# A nanobody against a bacterial CENP-V/GFA domain-containing protein

The starting design was a 122-residue nanobody (VHH) that rested all three of its CDR loops against a bacterial CENP-V/GFA domain-containing protein.

Target sequence, possibly one domain of the protein: MRTGKIIDIHCRCGYKLFRYFKAGKGRLLKCLISRLTDDFVGLTGAETFSRPMCPQCGKELGIIMMIHGEPALKLNQGTIESIRL

Starting design: EVQLVESGGGLVQPGGSLTLSCAASGFTGRVLMMAWYRQAPGKKRELVAGIGSEGDILYMDSVKGRFTISRDNAKNSVYLQMNSLRAEDTAVYYCARKEYSGGRIPRVLVSWGQGTLVTVSS

The predicted pose of the binder on its target:
């Protein structure tokens, strides 16, 4: 059994991008698309290998890639502001 | 056609218990996660609990220790045991199934049930 917390992920421009269930400890480098609890970008349903952009500032958020057989957003650390609670 | 059928909702007093069930049928993709969400009047739908394909389990903080998610893969079912219910747990509870579709455009798809009402009141 594994537990975790719901966190908010923001673009550095301030736009709230999505809420994510973070099960593990440590720095957030990739977000499994199946673990998004709220999606303000349209990441659910996004094509694998696409490069989603922030709706407000247009900066690239990362790339959708396959991690152990499921889609994940590999975060662009220069665009993403980690946890706001 | 994908079908999710929730059951087990009802009226209970504070401190009571309920077990919700969700039976799934008609799926052809690979299951990534089964989850329970809830929506109270005037609020947005929020995750309550989820169980991933590897058996990893997620709970929102407000239900941790009171709710238990489980699944029966042979019956394609997921369950939510709700104990120590409070008035703030009153909501329509929805089962969600997240799957990976490798079809024409590979992506995560989410299917929703119709919901089952849980009312916790004196």
């Amino acid at each position: 059994m594994r537990t975790g917390k719901i966190i908010d992920i923001h673009c550095r421009c301030g736009y709230k991008l999505f809420r994510y269930f973070k099960a593990g400890k440590g720095r957030l480098l990739k977000c499994l698309i199946s673990r998004l609890t709220d999606d303000f970008v349209g990441l659910t349903g996004a094509e694998t290998f696409s490069r989603p952009m922030c709706p407000q500032c247009g900066k690239e958020l990362g790339i959708i890639m396959m991690i152990h057989g499921e889609p994940a957003l590999k975060l662009n650390q220069g665009t993403i502001e980690s946890i706001r609670l | 056609e994908v079908q999710l059928v929730e059951s087990g909702g009802g009226l209970v007093q504070p401190g009571g218990s309920l077990t919700l069930s969700c039976a799934a049928s008609g799926f052809t993709g690979r299951v990534l996660m089964m989850a329970w969400y809830r929506q109270a009047p005037g609020k947005k739908r929020e995750l309550v609990a989820g169980i991933g394909s590897e058996g990893d389990i997620l709970y929102m903080d407000s239900v941790k220790g009171r709710f238990t998610i489980s699944r029966d893969n042979a019956k394609n079912s997921v369950y939510l045991q709700m104990n120590s219910l409070r008035a703030e747990d009153t909501a329509v509870y929805y089962c969600a199934r997240k799957e990976y579709s490798g079809g024409r455009i590979p992506r995560v798809l989410v299917s929703w049930g119709q919901g089952t009402l849980v009312t916790v009141s004196s």

Residues are numbered sequentially along each chain, not by an antibody scheme. CDR2 lay against the target's N-terminus, its strand residue Phe21 and its helical Arg35. CDR1 and CDR3 shared the same short helix and the stretch from Met66 to Pro71, with CDR3 also reaching the loop around target Gly45.

Nothing was assayed; all structures and effects on binding were predicted by a model. Each mutant was made from, and compared with, the best design so far, called the template.

## 1. K98Q

The first substitution put glutamine in place of CDR3 Lys98, which lay against target Ser34 and hydrogen-bonded to the backbone of Ser34 and Leu36. The mutant was a weaker predicted binder than the template. Its placement was uncertain, but a shorter, neutral side chain may have served the backbone at the helix end less well.

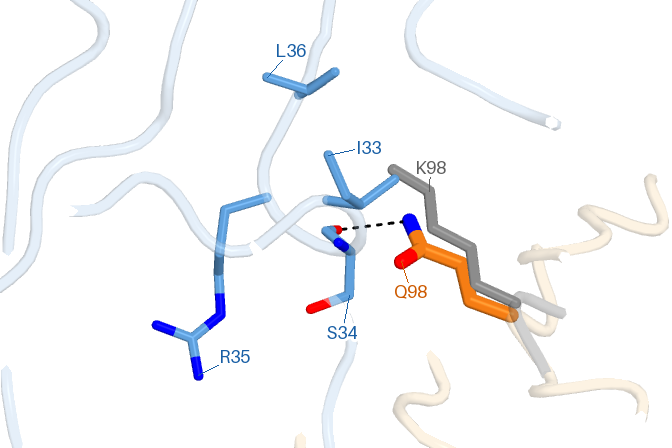
K98Q beside target Ile33, Ser34, Arg35 and Leu36, with the old side chain gray, the new one orange and the target's residues blue. Only one of the repeated predictions is pictured each time, with dashes for its possible hydrogen bonds; the text counts only contacts that most of the models share.

## 2. R107N

Arg107 of CDR3, which rested on target Gly45, became asparagine. The sequence containing R107N was predicted to bind about as tightly as the template, which was retained. Asn107 found no lasting partner, suggesting that the arginine's contact had contributed little.

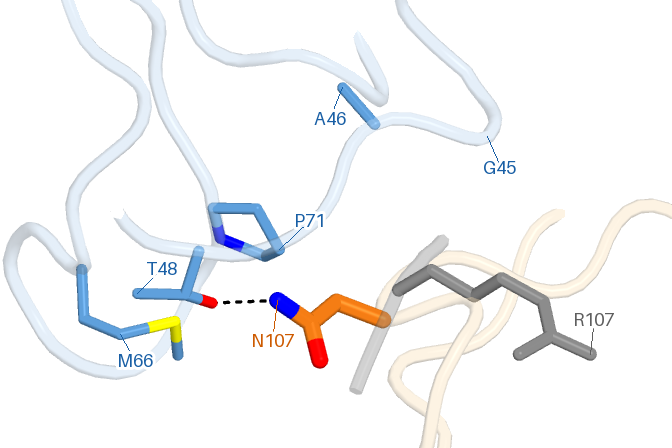
R107N with target Gly45, Ala46, Thr48, Met66 and Pro71.

## 3. R30F

Phenylalanine replaced CDR1 Arg30, a hydrogen-bond partner of the backbone of target Gly69. According to the prediction, this mutant bound worse than the template. No reliable arrangement emerged, although an aromatic ring, unable to donate a hydrogen bond, was plausibly a poor match for that backbone.

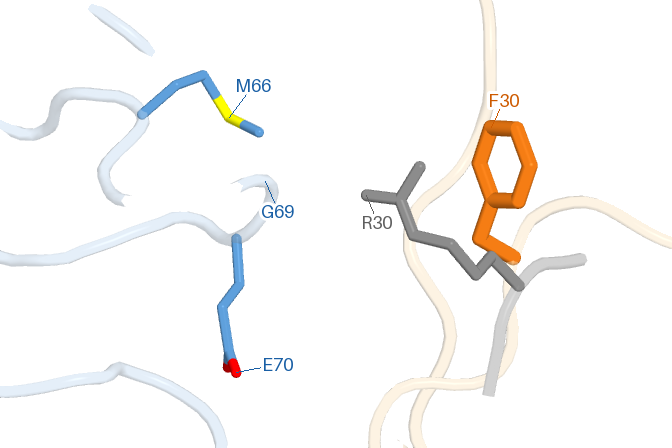
R30F with target Met66, Gly69 and Glu70.

## 4. R107H

Binder Arg107, still against target Gly45, was next exchanged for histidine. When R107H was introduced, the modelled complex was about as tight as before, and the template stood. Histidine's contacts could not be assigned with confidence, but the result agreed with R107N in implying that arginine was dispensable.

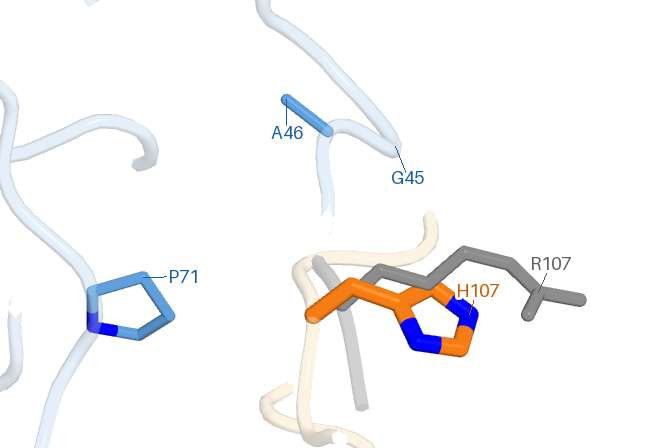
R107H with target Gly45, Ala46 and Pro71.

## 5. D56K

Lysine reversed the charge of CDR2 Asp56, which touched target Arg2 and formed a salt bridge with Arg35. Predicted affinity was essentially unaltered, and aspartate was kept. Lys56 still lay against Arg2, now with its positive charge close to both target arginines. The contacts did not explain why this cost so little.

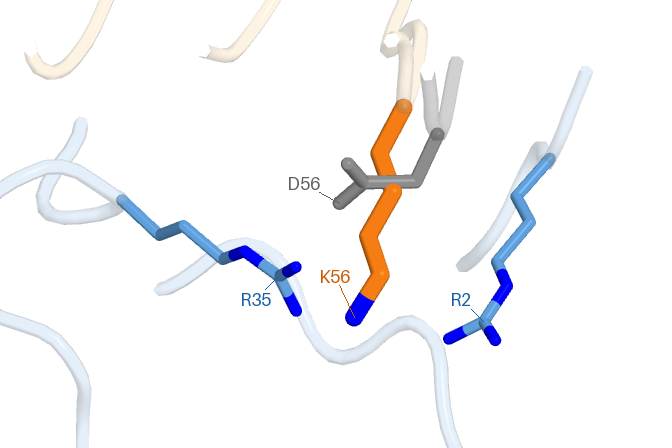
D56K with target Arg2 and Arg35.

## 6. L32N

Leu32 of CDR1, seated against target Ser34 and Glu70, became asparagine. The mutant was a comparable binder to the template in the prediction and was not adopted. Asn32 stayed on Ser34 and hydrogen-bonded to Glu70 as the nanobody shifted. Binder Ile57 gained backbone pairing with target Arg2 and Gly4, while binder Arg30 and Lys98 lost their bonds to Gly69 and Ser34, respectively. Gains and losses may have cancelled.

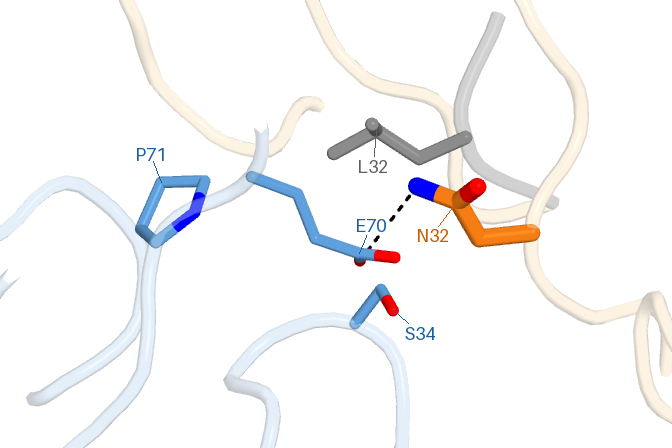
L32N with target Ser34, Glu70 and Pro71.

## 7. V108W

Tryptophan replaced CDR3 Val108, which made nonpolar contact with target Ile33 and Pro71. This sequence was computed to bind more loosely than the template. The complex had no dependable geometry; the indole was probably too large for a site that accommodated valine.

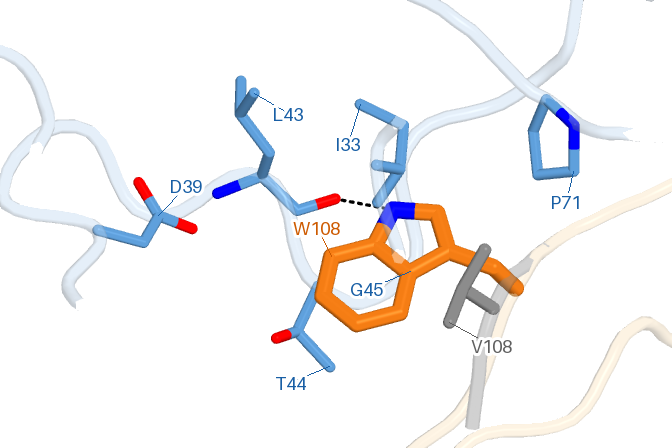
V108W with target Ile33, Asp39, Leu43, Thr44, Gly45 and Pro71.

## 8. L32F

Binder Leu32, the neighbour of target Ser34 and Glu70, was changed to phenylalanine. The prediction had this mutant binding worse than the template. Its contacts remained uncertain. Because asparagine, similar in shape to leucine, had been tolerated, the ring's bulk was the likely difficulty.

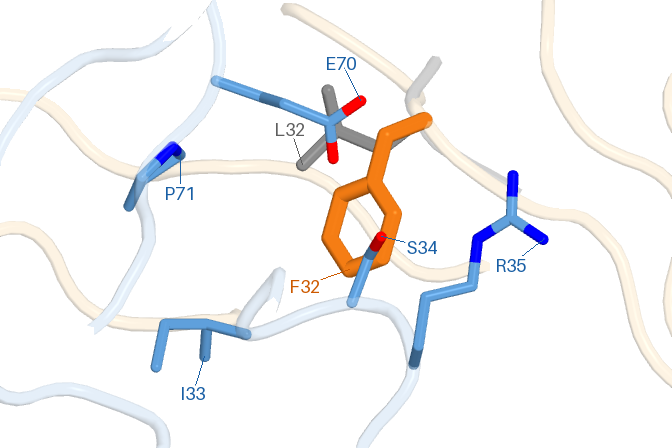
L32F, laid onto the template's pose, with target Ile33, Ser34, Arg35, Glu70 and Pro71.

## 9. K98F

Phenylalanine took the place of binder Lys98, which bonded to the backbone of target Ser34 and Leu36. With K98F introduced, the predicted complex was weaker. It could not be positioned reliably. The losses with both glutamine and phenylalanine suggested a need for lysine's reach and positive charge, which suit the exposed carbonyls at a helix end.

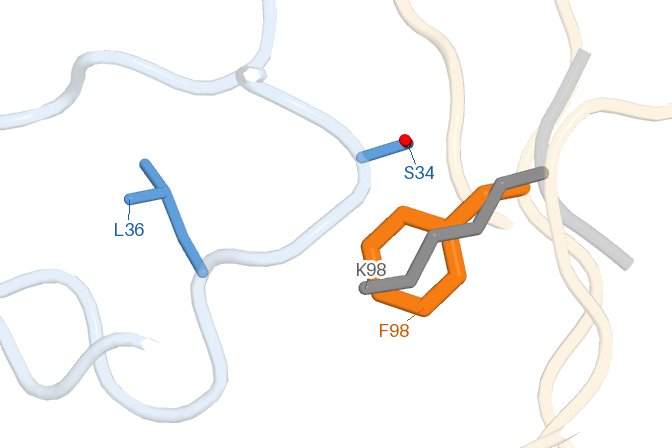
K98F with target Ser34 and Leu36.

## 10. L58V

Leu58 of CDR2, lying against target Phe21 and Arg35, was shortened to valine. Predicted affinity was greatly improved, and the mutant became the template.

The nanobody settled into a new position, with Val58 against target Gly4, Lys5, Ile6 and Phe21. Binder Met33 and Asp56 also reached Phe21, framework Leu47 met target Ile6, and binder Lys44 no longer sat near the like-charged target Lys16. The compact, β-branched valine probably let the nanobody lie closer along the target's strands, spreading the benefit well beyond the substituted residue.

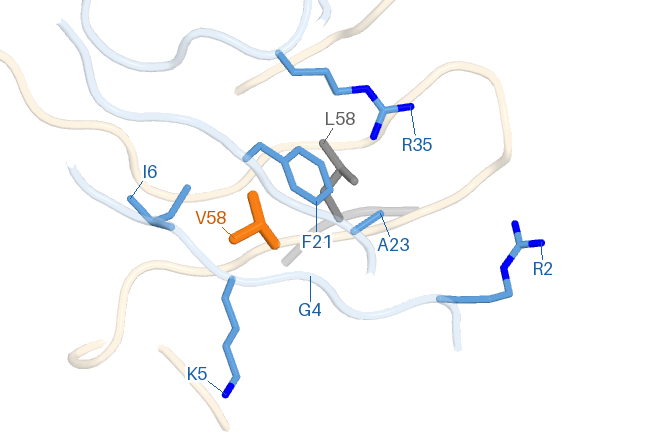
L58V with target Arg2, Gly4, Lys5, Ile6, Phe21, Ala23 and Arg35.

## 11. L32V

On the template carrying L58V, valine replaced binder Leu32, which still touched target Ser34 and Glu70. The mutant was a far weaker predicted binder. No trustworthy pose was obtained. Valine branches closer to the backbone than leucine or asparagine and may have fallen short of the target or strained CDR1.

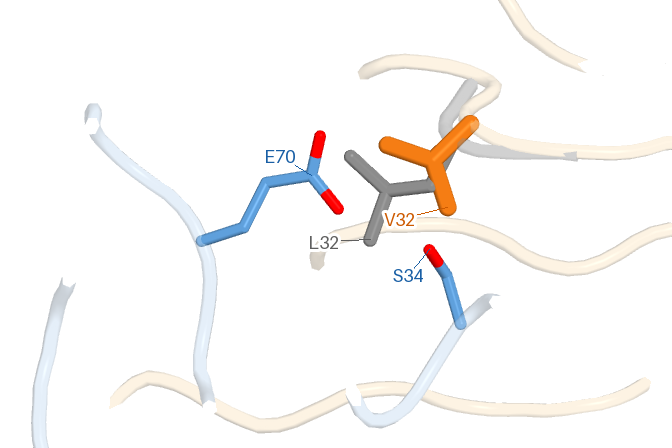
L32V with target Ser34 and Glu70.

## 12. I57R

Ile57 of CDR2, whose backbone paired with those of target Arg2 and Gly4, became arginine. The sequence was predicted to bind with much the same tightness, and isoleucine stayed. Arg57 kept the pairing and leaned on target Met1. Bonds made by the main chain presumably depended little on which side chain it carried.

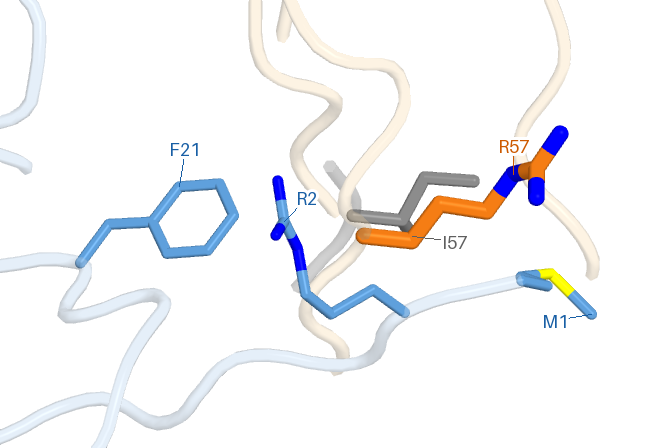
I57R with target Met1, Arg2 and Phe21.

## 13. G52T

Threonine replaced CDR2 Gly52, which only grazed target Phe21 and Arg35. According to the prediction, the mutant bound better than the template, and G52T was carried forward with L58V. Thr52 pressed against Phe21, while binder Asp56 gained a salt bridge to target Arg2 and a hydrogen bond to its backbone. The added side chain probably filled a gap beside the ring and may have steadied the loop.

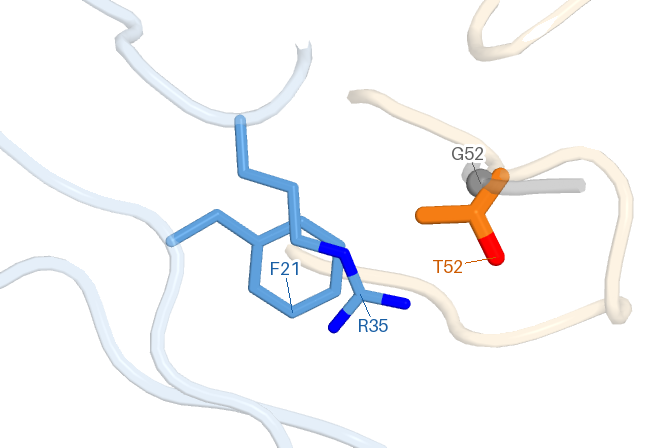
G52T with target Phe21 and Arg35.

## 14. M33W

Met33 of CDR1, another partner of target Phe21, was enlarged to tryptophan. When M33W was introduced, the computed complex was weaker. Trp33 lay on target Thr37 instead. Binder Leu47 and Asp56 parted from target Ile6 and Ala23, respectively, and binder Ile57 lost its backbone bond to Gly4. The rigid ring seemed to disturb a fit that flexible methionine allowed.

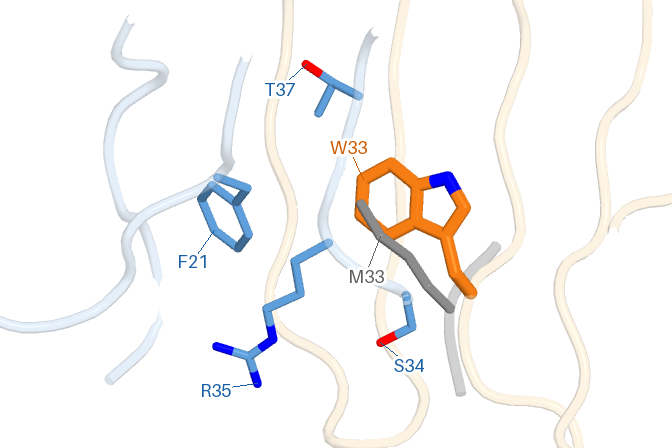
M33W with target Phe21, Ser34, Arg35 and Thr37.

## 15. G55Y

Tyrosine replaced CDR2 Gly55, which had marginal contact with target Met1 and Arg2. Expected affinity was about the same, so the template was kept. Tyr55 rested on Met1, while binder Val108 lost touch with target Ser34. Contact with a probably mobile chain terminus may have been worth little.

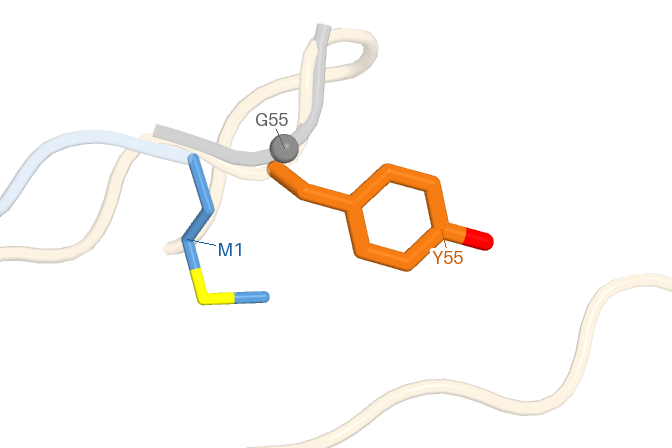
G55Y with target Met1.

## 16. V110P

Val110 of CDR3, which just brushed target Thr44, became proline. The mutant was predicted to be a weaker binder than the template. Pro110 held no consistent contact, but the interface changed elsewhere. Binder Arg30 and Arg104 gained bonds to the backbone of target His68 and Gly45, respectively. Framework Tyr37 lost its bond to target Thr37, and binder Asp56 and Ile105 left target Phe21 and Glu47. Proline's constrained backbone may have reshaped CDR3 at a net cost.

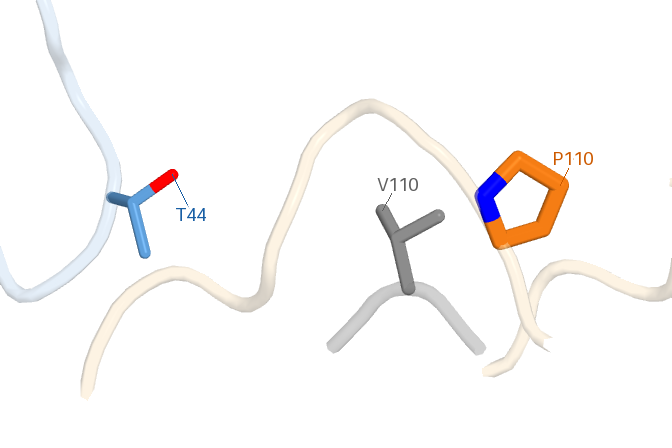
V110P with target Thr44.

## 17. Y100L

Leucine replaced CDR3 Tyr100, which lay across target Met66 and Pro71. The sequence containing Y100L was predicted to bind more tightly and became the template. Leu100 kept only the contact with Pro71. Binder Arg107 came to rest on target Glu47, while binder Pro106 lost a backbone hydrogen bond to Thr48. A smaller side chain may have eased the loop's fit, though the contacts alone did not account for the gain.

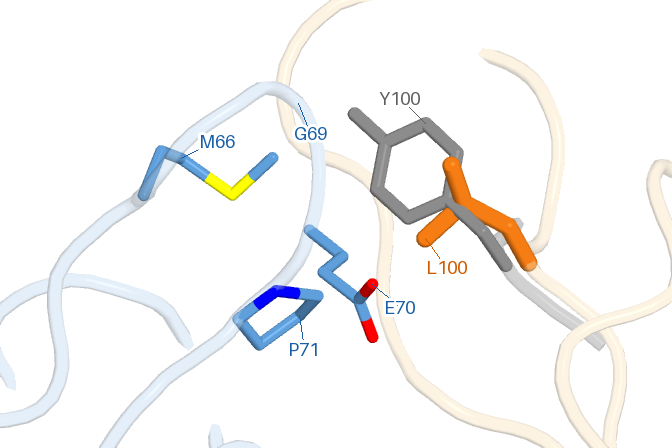
Y100L with target Met66, Gly69, Glu70 and Pro71.

## The resulting design and what the target favored

The best design combined G52T, L58V and Y100L. It was predicted to bind far better than the start, with moderate confidence in the modelled interface.

Final design: EVQLVESGGGLVQPGGSLTLSCAASGFTGRVLMMAWYRQAPGKKRELVAGITSEGDIVYMDSVKGRFTISRDNAKNSVYLQMNSLRAEDTAVYYCARKELSGGRIPRVLVSWGQGTLVTVSS

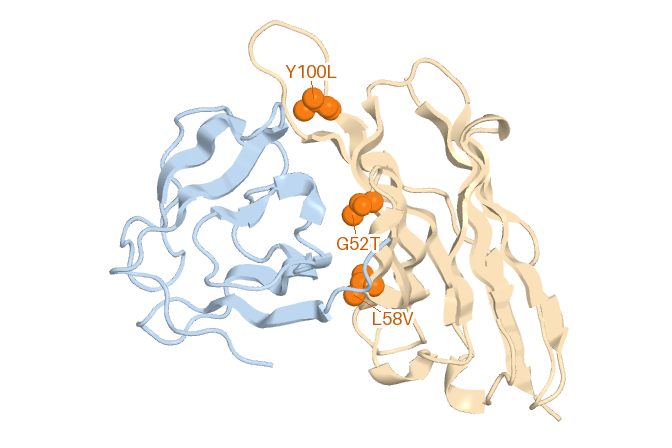
The whole final complex, with the target pale blue, the binder pale orange and the G52T, L58V and Y100L side chains as orange spheres.

The predictions favored a close fit around target Phe21 and Ile6, supplied by compact valine at binder position 58, threonine at 52, flexible methionine at 33 and framework Leu47. Alongside these, the backbone of binder residue 57 paired with the target's N-terminal segment. Binder Glu54 and Asp56 formed salt bridges with target Arg35, although charge reversal at 56 had been tolerated in the starting design.

Around the target's helix and Pro71, the predictions favored lysine at binder position 98 for bonding to backbone, a side chain of leucine's size and shape at 32, and modest aliphatic residues at 100 and 108. Arginine was preferred to phenylalanine at 30, whereas positions 55, 57 and 107 accepted the substitutions tried. The changes to avoid, by these predictions, were aromatic bulk at 32, 33 or 108, loss of lysine at 98, proline at 110 and, especially, valine at 32.